Q: The target is a phasin domain-containing protein from Nitrobacteraceae: MSEQGRYSEAANETRSMAEAGLEQARKALENFLAGAEQTANSIEGRNEAVRDSVRDISSKAISFAQQNMTASLDYAEKLVRARDLSEVMRLNTDYVQDQMRALTEQASEIGQSMGRAALGEGKPQD

The starting design is a 90-residue minibinder: SISGIEDIKAIIFNLEFAKDFQKRFASLNKKLFEKGSTSDEEFFRIIRKKRIKYILAKNEFLANPTEENKEKLKKAAKELLDEFEKYLKQ

Predicted complex (target, then binder):
């Protein structure tokens, strides 16, 4: 395996771990949003705790968008300076790794905000 | 109505889109390494230009997540990936 192949393989492994965490966070957000929309659609059934949760997650979403924009602009600056295809490929590998780490951290913060164990995860079945 | 649902919908889209795009792009980048590509000045200029266009469309969507900006982002991503795939077939 060439030295370039070893770099690519390590980046792929890091990306795979981050993708699993990202998929978990995406599914959690989709489930939360479905519940919030169901509450908003019920007649006269607005819930203050749901509103607070949506506001908190929305605030984090805005902060994460700013982080992602900053990271992409830093990457774009490096890309403009790239002199050949080999450098572009290395920049791509570094950016993918850094971005997947950042998204995993963002997903972790969202998971903490949702506090799902406290919101009724253990309802008994009859 | 519940304020903030639109922001959450935008982050859900961004999480899914970033995952899918980066997965496809990393695979194409790996195939380029495996091909043993030498410098190709025309491909380098085209791919750099389309990558910058993608980044600008992504930032526009993140700053203002309208349906119009979402479609611009999807189009820029598709053009970039298609050009990469076209090159790799040769």
């Amino acid at each position: 395996m060439s030295e370039q192949g070893r770099y690519s393989e390590a980046a792929n492994e890091t990306r795979s771990m981050a993708e699993a965490g990202l998929e978990q966070a995406r599914k959690a957000l989709e489930n939360f949003l479905a519940g919030a929309e169901q509450t908003a659609n019920s007649i006269e059934g607005r819930n203050e705790a749901v509103r607070d949760s949506v506001r908190d997650i929305s605030s984090k979403a805005i902060s994460f968008a700013q982080q992602n924009m900053t990271a992409s602009l830093d990457y774009a600056e490096k890309l403009v300076r790239a002199r050949d295809l080999s450098e572009v490929m290395r920049l791509n590998t570094d950016y993918v790794q850094d971005q997947m780490r950042a998204l995993t951290e963002q997903a972790s913060e969202i998971g903490q905000s949702m506090g799902r164990a406290a919101l009724g995860e253990g309802k008994p079945q009859d | 109505s519940i304020s903030g649902i639109e922001d959450i919908k935008a982050i859900i889209f961004n999480l899914e889109f970033a995952k899918d795009f980066q997965k496809r792009f990393a695979s194409l980048n790996k195939k380029l390494f495996e091909k043993g590509s030498t410098s190709d000045e025309e491909f380098f200029r085209i791919i750099r230009k389309k990558r910058i266009k993608y980044i600008l469309a992504k930032n526009e969507f993140l700053a203002n997540p309208t349906e119009e900006n979402k479609e611009k982002l999807k189009k820029a991503a598709k053009e970039l990936l298609d050009e990469f795939e076209k090159y790799l077939k040769q």

Where do they meet?

A: Two binder helices lie against a mostly helical site. The first runs past target Val54, Ala61, Leu22 and Met89, and the second follows the target from Val88 back to Ala65. The structures here are computed rather than measured, so read every effect on binding as a prediction.

Q: The first step puts threonine in place of Lys9, tyrosine in place of Leu15 and leucine in place of Lys23, all in the binder's first helix. Lys9 touches target Leu33 and forms a salt bridge with Glu37, Leu15 meets target Leu22 and Arg26, and Lys23 grazes target Glu19. Stronger binder, weaker binder, or no change?

A: A far weaker binder is predicted. No reliable pose emerges, and the loss cannot be assigned to any one mutation.

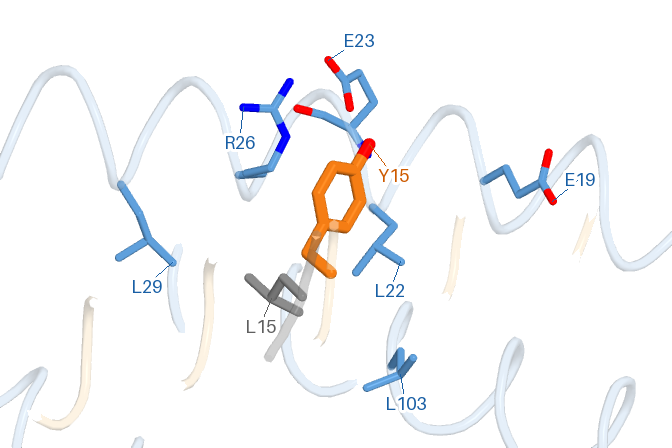
Tyrosine (orange) in place of Leu15 (gray), overlaid on the earlier pose near target Leu22, Arg26 and Leu103 (blue). In every panel, a dashed line is a polar contact in that particular model; the description keeps to bonds found in a majority of the models.

Q: Binder Ser1 has no steady partner, Leu15 meets target Leu22 and Arg26, and Asn29 hydrogen-bonds to target Asn92 and the Met89 backbone. Is it bad news to put isoleucine in place of Ser1, methionine in place of Leu15 and tyrosine in place of Asn29?

A: Yes, predicted binding is weaker, and the pose is uncertain. Losing the asparagine's hydrogen bonds may contribute, though this step does not isolate that.

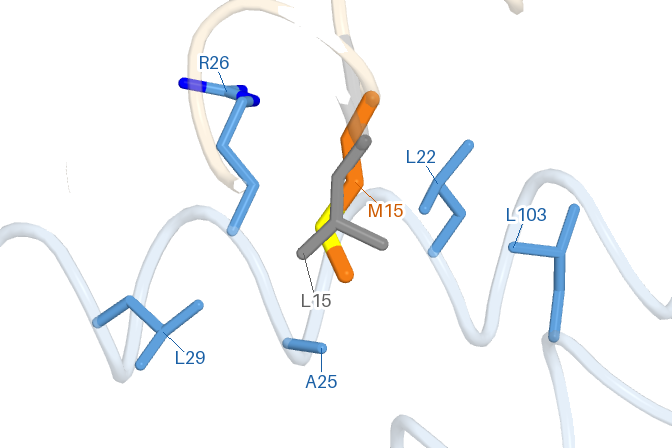
Methionine in place of Leu15, near target Leu22, Arg26 and Leu29.

Q: Binder Gly4 lies just within reach of target Val54 and Ser58. Is isoleucine in place of Gly4 neutral?

A: No, it is predicted to be detrimental. There is no dependable pose, but a branched side chain may simply lack room here.

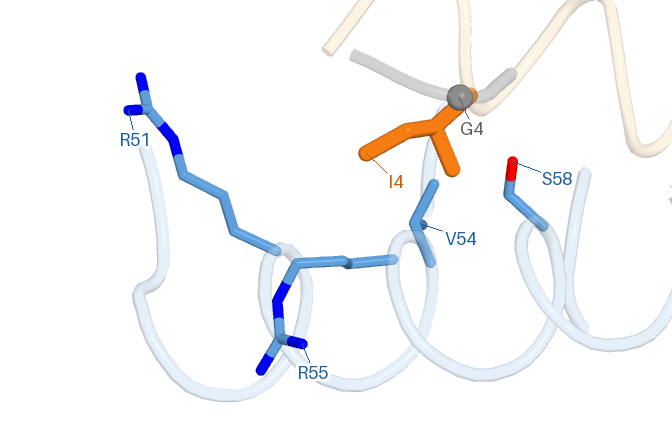
Isoleucine in place of Gly4, overlaid on the earlier pose near target Val54 and Ser58.

Q: Binder Ile11 rests against target Ala61 and Ile110. Is the variant with asparagine in place of Ile11 predicted to bind better?

A: No, predicted far worse, with no settled pose. A polar amide probably makes a poor partner for these nonpolar residues. The starting design remains the current lead.

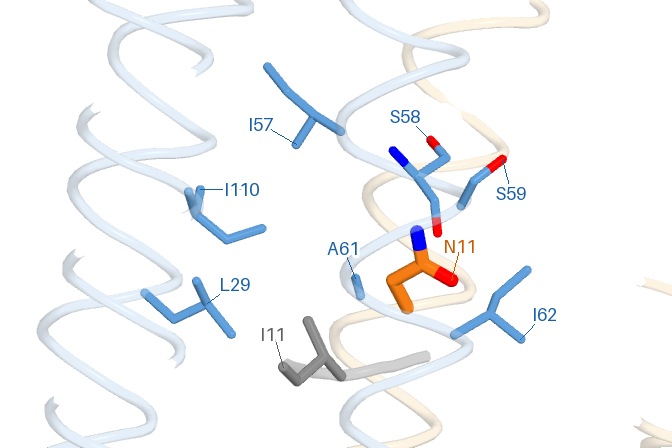
Asparagine in place of Ile11, near target Ala61 and Ile110.

Q: Binder Asn14 only brushes target Asn68. How would you sort phenylalanine in place of Asn14: stronger, weaker, or no change?

A: Far stronger in the prediction, so this becomes the current lead. The ring lies against target Asn68, probably filling space the smaller amide leaves open. Elsewhere, binder Ala18 gains contact with target Leu103, and binder Lys58 hydrogen-bonds to target Tyr95.

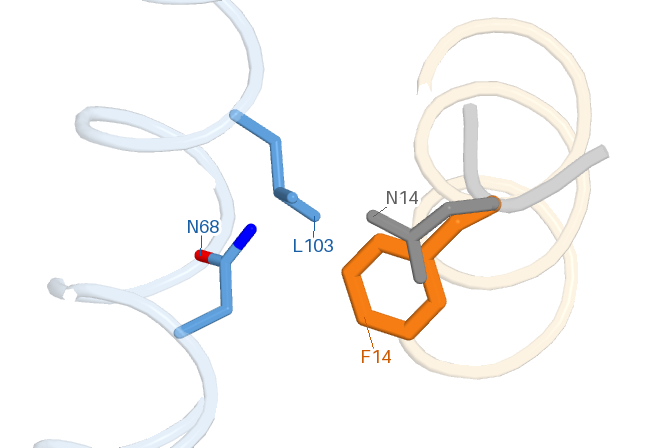
Phenylalanine in place of Asn14, with target Asn68 and Leu103.

Q: In this lead, Phe25 sits against target Asn92 and Val96. Is leucine in place of Phe25 bad news?

A: Yes, binding is predicted to weaken. Leucine finds no steady contact, and binder Asn29 loses its hydrogen bond to target Asn92. The position seems to need the ring's reach as well as its hydrophobicity.

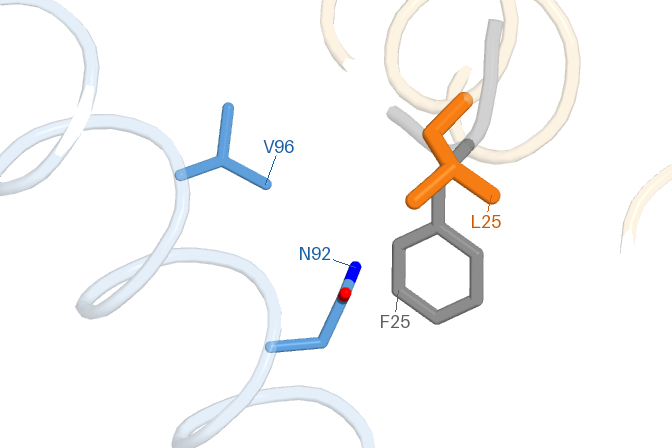
Leucine in place of Phe25, with target Asn92 and Val96.

Q: Binder Leu32 touches target Met89. Is methionine in place of Leu32 a neutral change?

A: Yes, neutral as modelled. Methionine touches target Leu85 as well as Met89, but either nonpolar chain appears adequate. The current lead keeps leucine.

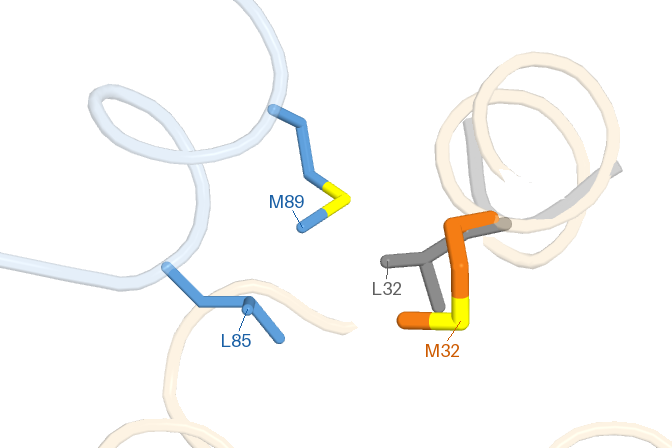
Methionine in place of Leu32 near target Leu85 and Met89, with the old binder overlaid on the new pose.

Q: On the binder's second helix, Asn59 contacts target Met69. Does tryptophan in place of Asn59 give a better predicted binder?

A: No, predicted worse. Tryptophan only skims target Gly21 and Met69, and the pose shifts. Some contacts form elsewhere, but binder Asp7 loses target Ser58 and Ile62, and binder Ile8 loses target Ile57. The bulky ring may push the binder out of its seat.

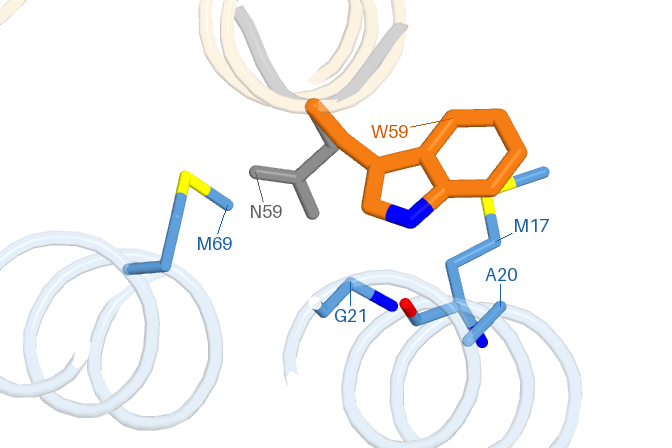
Tryptophan in place of Asn59 near target Gly21 and Met69, with the old binder overlaid on the new pose.

Q: In the current lead, Leu15 nestles among target Leu103, Gln106 and Ala107. Which bin takes valine in place of Leu15: stronger, weaker, or unchanged?

A: Far weaker, by prediction, and no trustworthy pose results. Valine is still hydrophobic, so its shorter reach or lower preference for helices may be responsible.

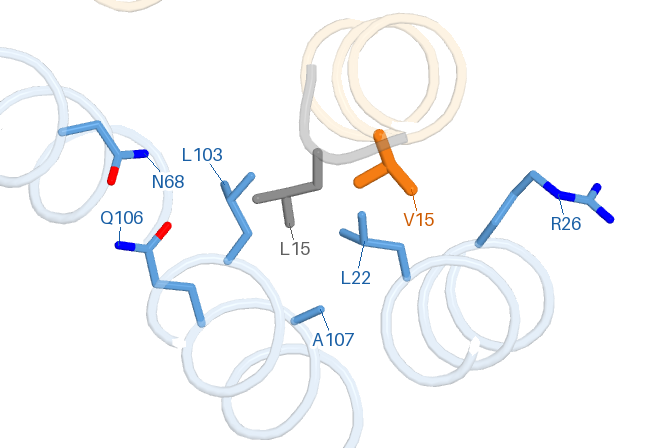
Valine in place of Leu15, near target Leu103, Gln106 and Ala107.

Q: Binder Phe14 lies against target Asn68. Does histidine in place of Phe14 spell trouble for binding?

A: Yes, the predicted loss is large. Histidine makes only glancing contact with target Asn68, Gln99 and Leu103. Binder Leu15 loses target Ala107 and binder Ala18 loses target Leu103, although binder Lys9 gains a salt bridge to target Glu37. Taken with the asparagine result, this suggests a preference for nonpolar bulk at position 14.

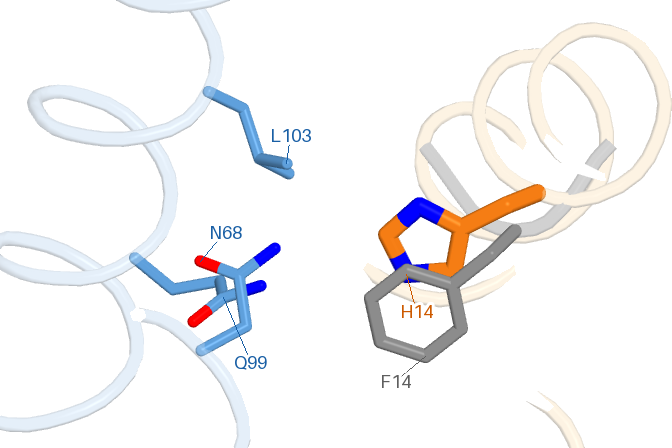
Histidine in place of Phe14, with target Asn68, Gln99 and Leu103.

Q: Arg48, on the binder's second helix, leans on target Leu79. Is leucine in place of Arg48 neutral?

A: Yes, predicted neutral. Leucine keeps that contact, and binder Ile52 picks up target Ala76. The charge seems dispensable here, but the current lead retains arginine.

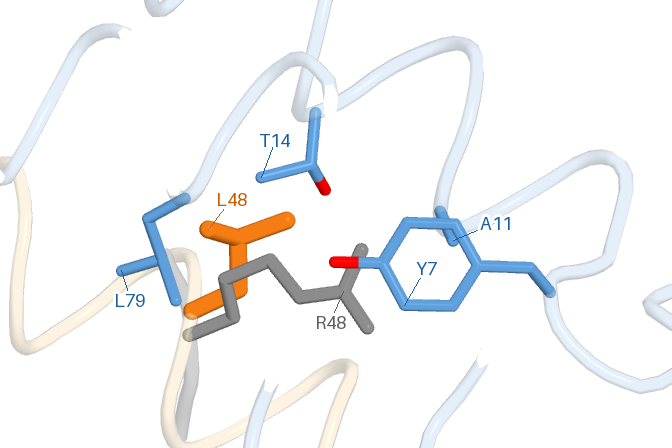
Leucine in place of Arg48 near target Tyr7 and Leu79, with the old binder overlaid on the new pose.

Q: Back at binder Leu15, beside target Leu103, Gln106 and Ala107, is glutamate in place of Leu15 predicted to bind better?

A: No, predicted far worse, with the pose unresolved. Burying a negative charge in these largely nonpolar surroundings is probably costly.

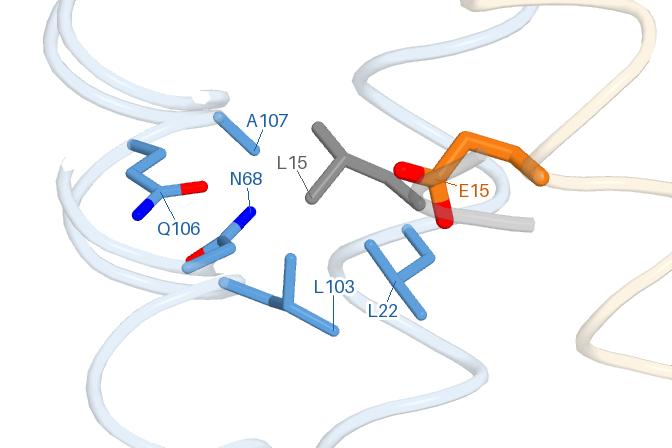
Glutamate in place of Leu15, near target Leu22, Leu103 and Ala107.

Q: Take phenylalanine in place of both Ile5 and Asp7, with arginine in place of Lys58. Ile5 touches target Leu33 and Val54, Asp7 hydrogen-bonds to target Ser58 and touches Ile62, and Lys58 hydrogen-bonds to target Ser72 and Tyr95. Stronger, weaker, or no change?

A: Far weaker is the prediction. Without a reliable pose, the contacts cannot explain it or single out a mutation.

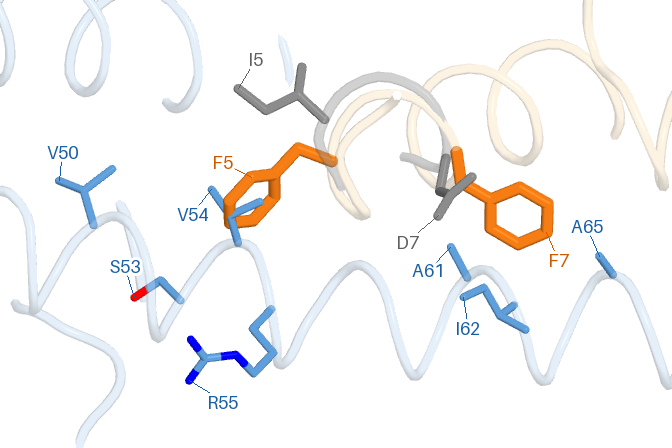
Phenylalanines in place of Ile5 and Asp7, overlaid on the earlier pose near target Val54, Ala61 and Ile62.

Q: Arg51, on the binder's second helix, contacts target Leu79. Is tryptophan in place of Arg51 bad news?

A: Neither good nor bad, as computed, so it is not kept. Tryptophan touches target Tyr75, Leu79 and Tyr95 and hydrogen-bonds to Asn92. However, binder Asn29 loses its own bond to that asparagine, binder Leu15 loses target Ala107, and binder Glu16 nears the like charge of target Glu23. Gains and losses may cancel.

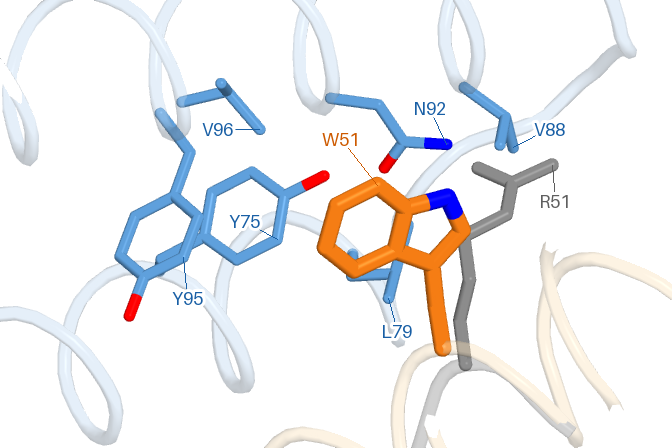
Tryptophan in place of Arg51, with target Tyr75, Leu79, Asn92 and Tyr95.

Q: At that same contact with target Leu79, is asparagine in place of Arg51 neutral?

A: No, it is predicted to be highly beneficial, and it joins Phe14 in the current lead. Asparagine sits against target Tyr75 and Leu79 and hydrogen-bonds to the tyrosine. Binder Ala26, Asn29 and Phe44 gain packing with target Val96, Asn92 and Ala82, respectively. A compact polar group may let the surfaces settle closer together.

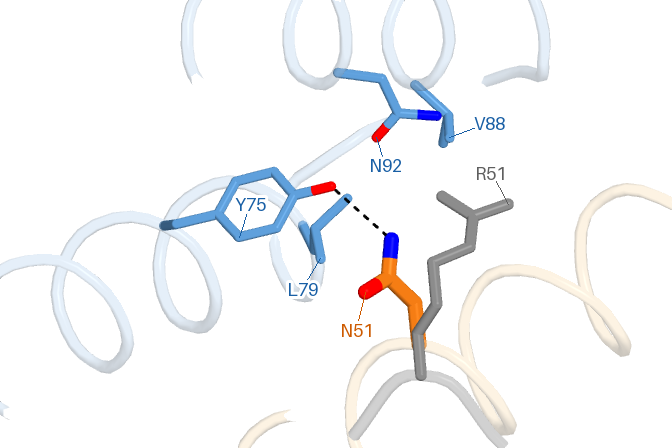
Asparagine in place of Arg51, with target Tyr75, Leu79 and Asn92.

Q: Binder Glu16 touches target Leu22 and forms a salt bridge with target Arg26. Is the variant with lysine in place of Glu16 the better predicted binder?

A: No, predicted comparable, and glutamate stays. Lysine has no steady partner, and binder Lys19 loses target Leu22. The salt bridge apparently adds little, perhaps because water competes for both charges.

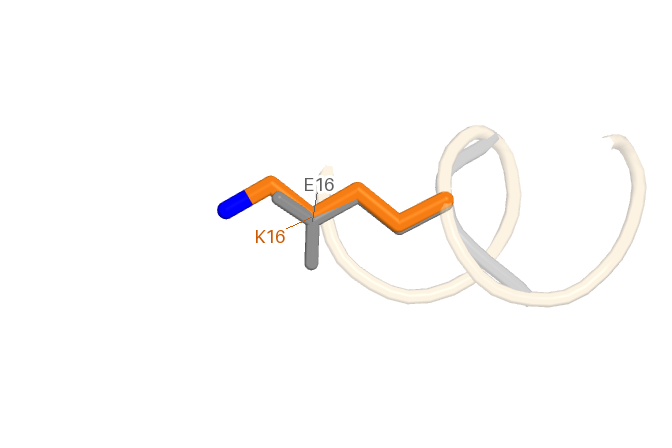
Lysine in place of Glu16, with the old binder overlaid on the new pose and no target residue near enough to draw.

Q: Binder Phe44 fits against the target loop of Ala82, Arg83 and Asp84, plus nearby Leu85 and Val88. Where does glutamate in place of Phe44 fall: stronger, weaker, or unchanged?

A: Weaker, in the prediction. Glutamate retains only target Asp84 and Leu85, and contacts rearrange as far away as binder Ile8 and Ile11. It probably covers this patch less well than a ring, and its charge may repel target Asp84.

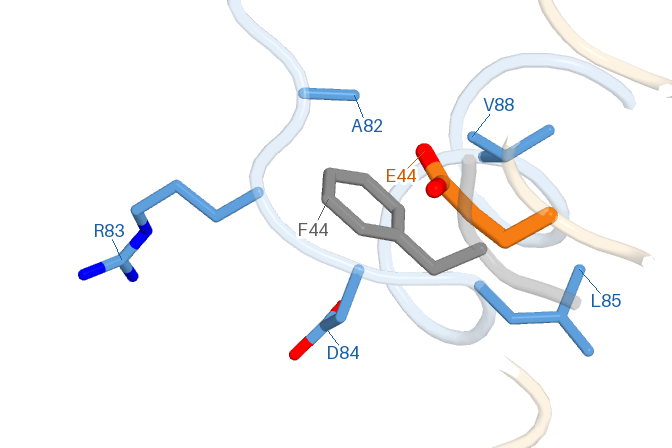
Glutamate in place of Phe44, with target Ala82, Asp84, Leu85 and Val88.

Q: Binder Phe44 covers that patch, Lys19 touches target Glu19 and Leu22, and Asn51 meets target Tyr75 and Leu79. Is it bad news to put isoleucine in place of Lys19 and tyrosine in place of both Phe44 and Asn51?

A: Yes, weaker binding is expected. Binder Ile19 meets target Ala18 and Leu103, while binder Tyr44 leaves the loop and touches target Leu85, Val88 and Met89. Binder Tyr51 contacts target Tyr75 and Tyr95 without the hydrogen bond. Binder Arg48 gains a backbone hydrogen bond and Asn29 loses one. Added bulk may disturb the fit, but no single mutation can be blamed.

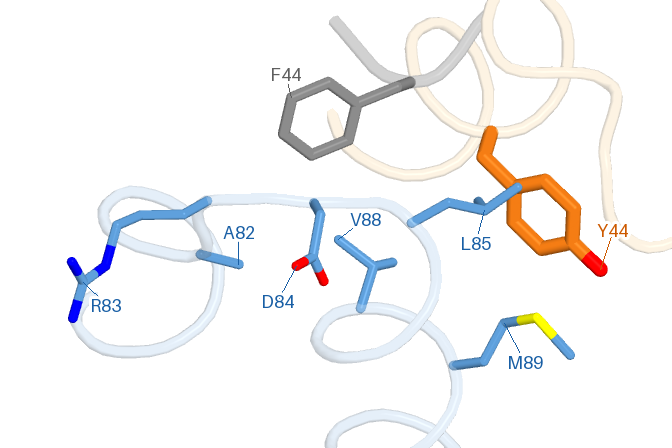
Tyrosine in place of Phe44, with target Leu85, Val88 and Met89.

Q: Consider phenylalanine in place of both Asp7 and Ile11, with leucine in place of Gln22. Asp7 hydrogen-bonds to target Ser58 and touches Ile62, Ile11 meets target Ala61, Phe64 and Ala65, and Gln22 meets target Gln99 and Met100. Is the combination neutral?

A: No, it is predicted to be beneficial and becomes the current lead. Binder Phe7 lies on target Ala61 and Ile62, Phe11 keeps the isoleucine's partners, and binder Leu22 adds target Tyr95 and Val96. Broader nonpolar packing may outweigh the contacts lost with target Asn68, Leu103 and Gln106, though the credit belongs to the set. Phe7 also appears in an earlier combination predicted far weaker, so its own effect is unknown.

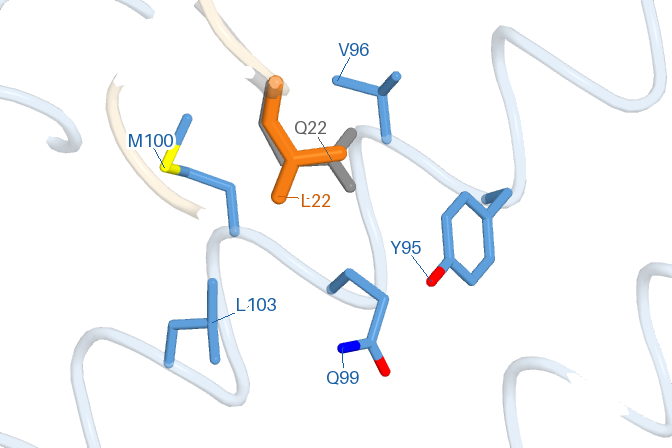
Leucine in place of Gln22, with target Tyr95, Val96, Gln99 and Met100.

Q: Which design ranks best overall?

A: This one, which carries Phe7, Phe11, Phe14, Leu22 and Asn51 and is predicted to bind far better than the start, with a confidently modelled interface. Its sequence is: SISGIEFIKAFIFFLEFAKDFLKRFASLNKKLFEKGSTSDEEFFRIIRKKNIKYILAKNEFLANPTEENKEKLKKAAKELLDEFEKYLKQ

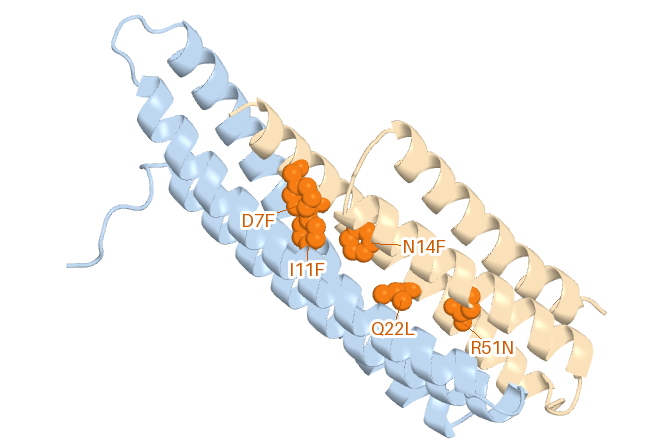
The whole final complex, with the target pale blue, the binder pale orange and side chains that differ from the start as orange spheres.

Q: What does this target want from a binder?

A: The predictions favor a nonpolar face on the binder's first helix, with a hydrophobic residue at 11, leucine at 15 and phenylalanine at 14 and 25. The case for Phe14 rests on its single mutations, since its contact with target Asn68 is absent from the final model. Binder Phe7, Phe11 and Leu22 are favored as a group. On the second helix, the predictions favor Phe44 against the target loop and a compact Asn51 hydrogen-bonded to target Tyr75. Binder Asn29, Lys58 and Asn59 supply further modelled hydrogen bonds.

They disfavor asparagine at binder position 11, asparagine or histidine at 14, valine or glutamate at 15, leucine at 25, glutamate at 44, and bulky replacements at 4 and 59. Positions 16, 32 and 48 tolerate the alternatives tried. Extra contacts alone do not ensure better predicted binding: each side chain needs to fit without unsettling the rest of the interface.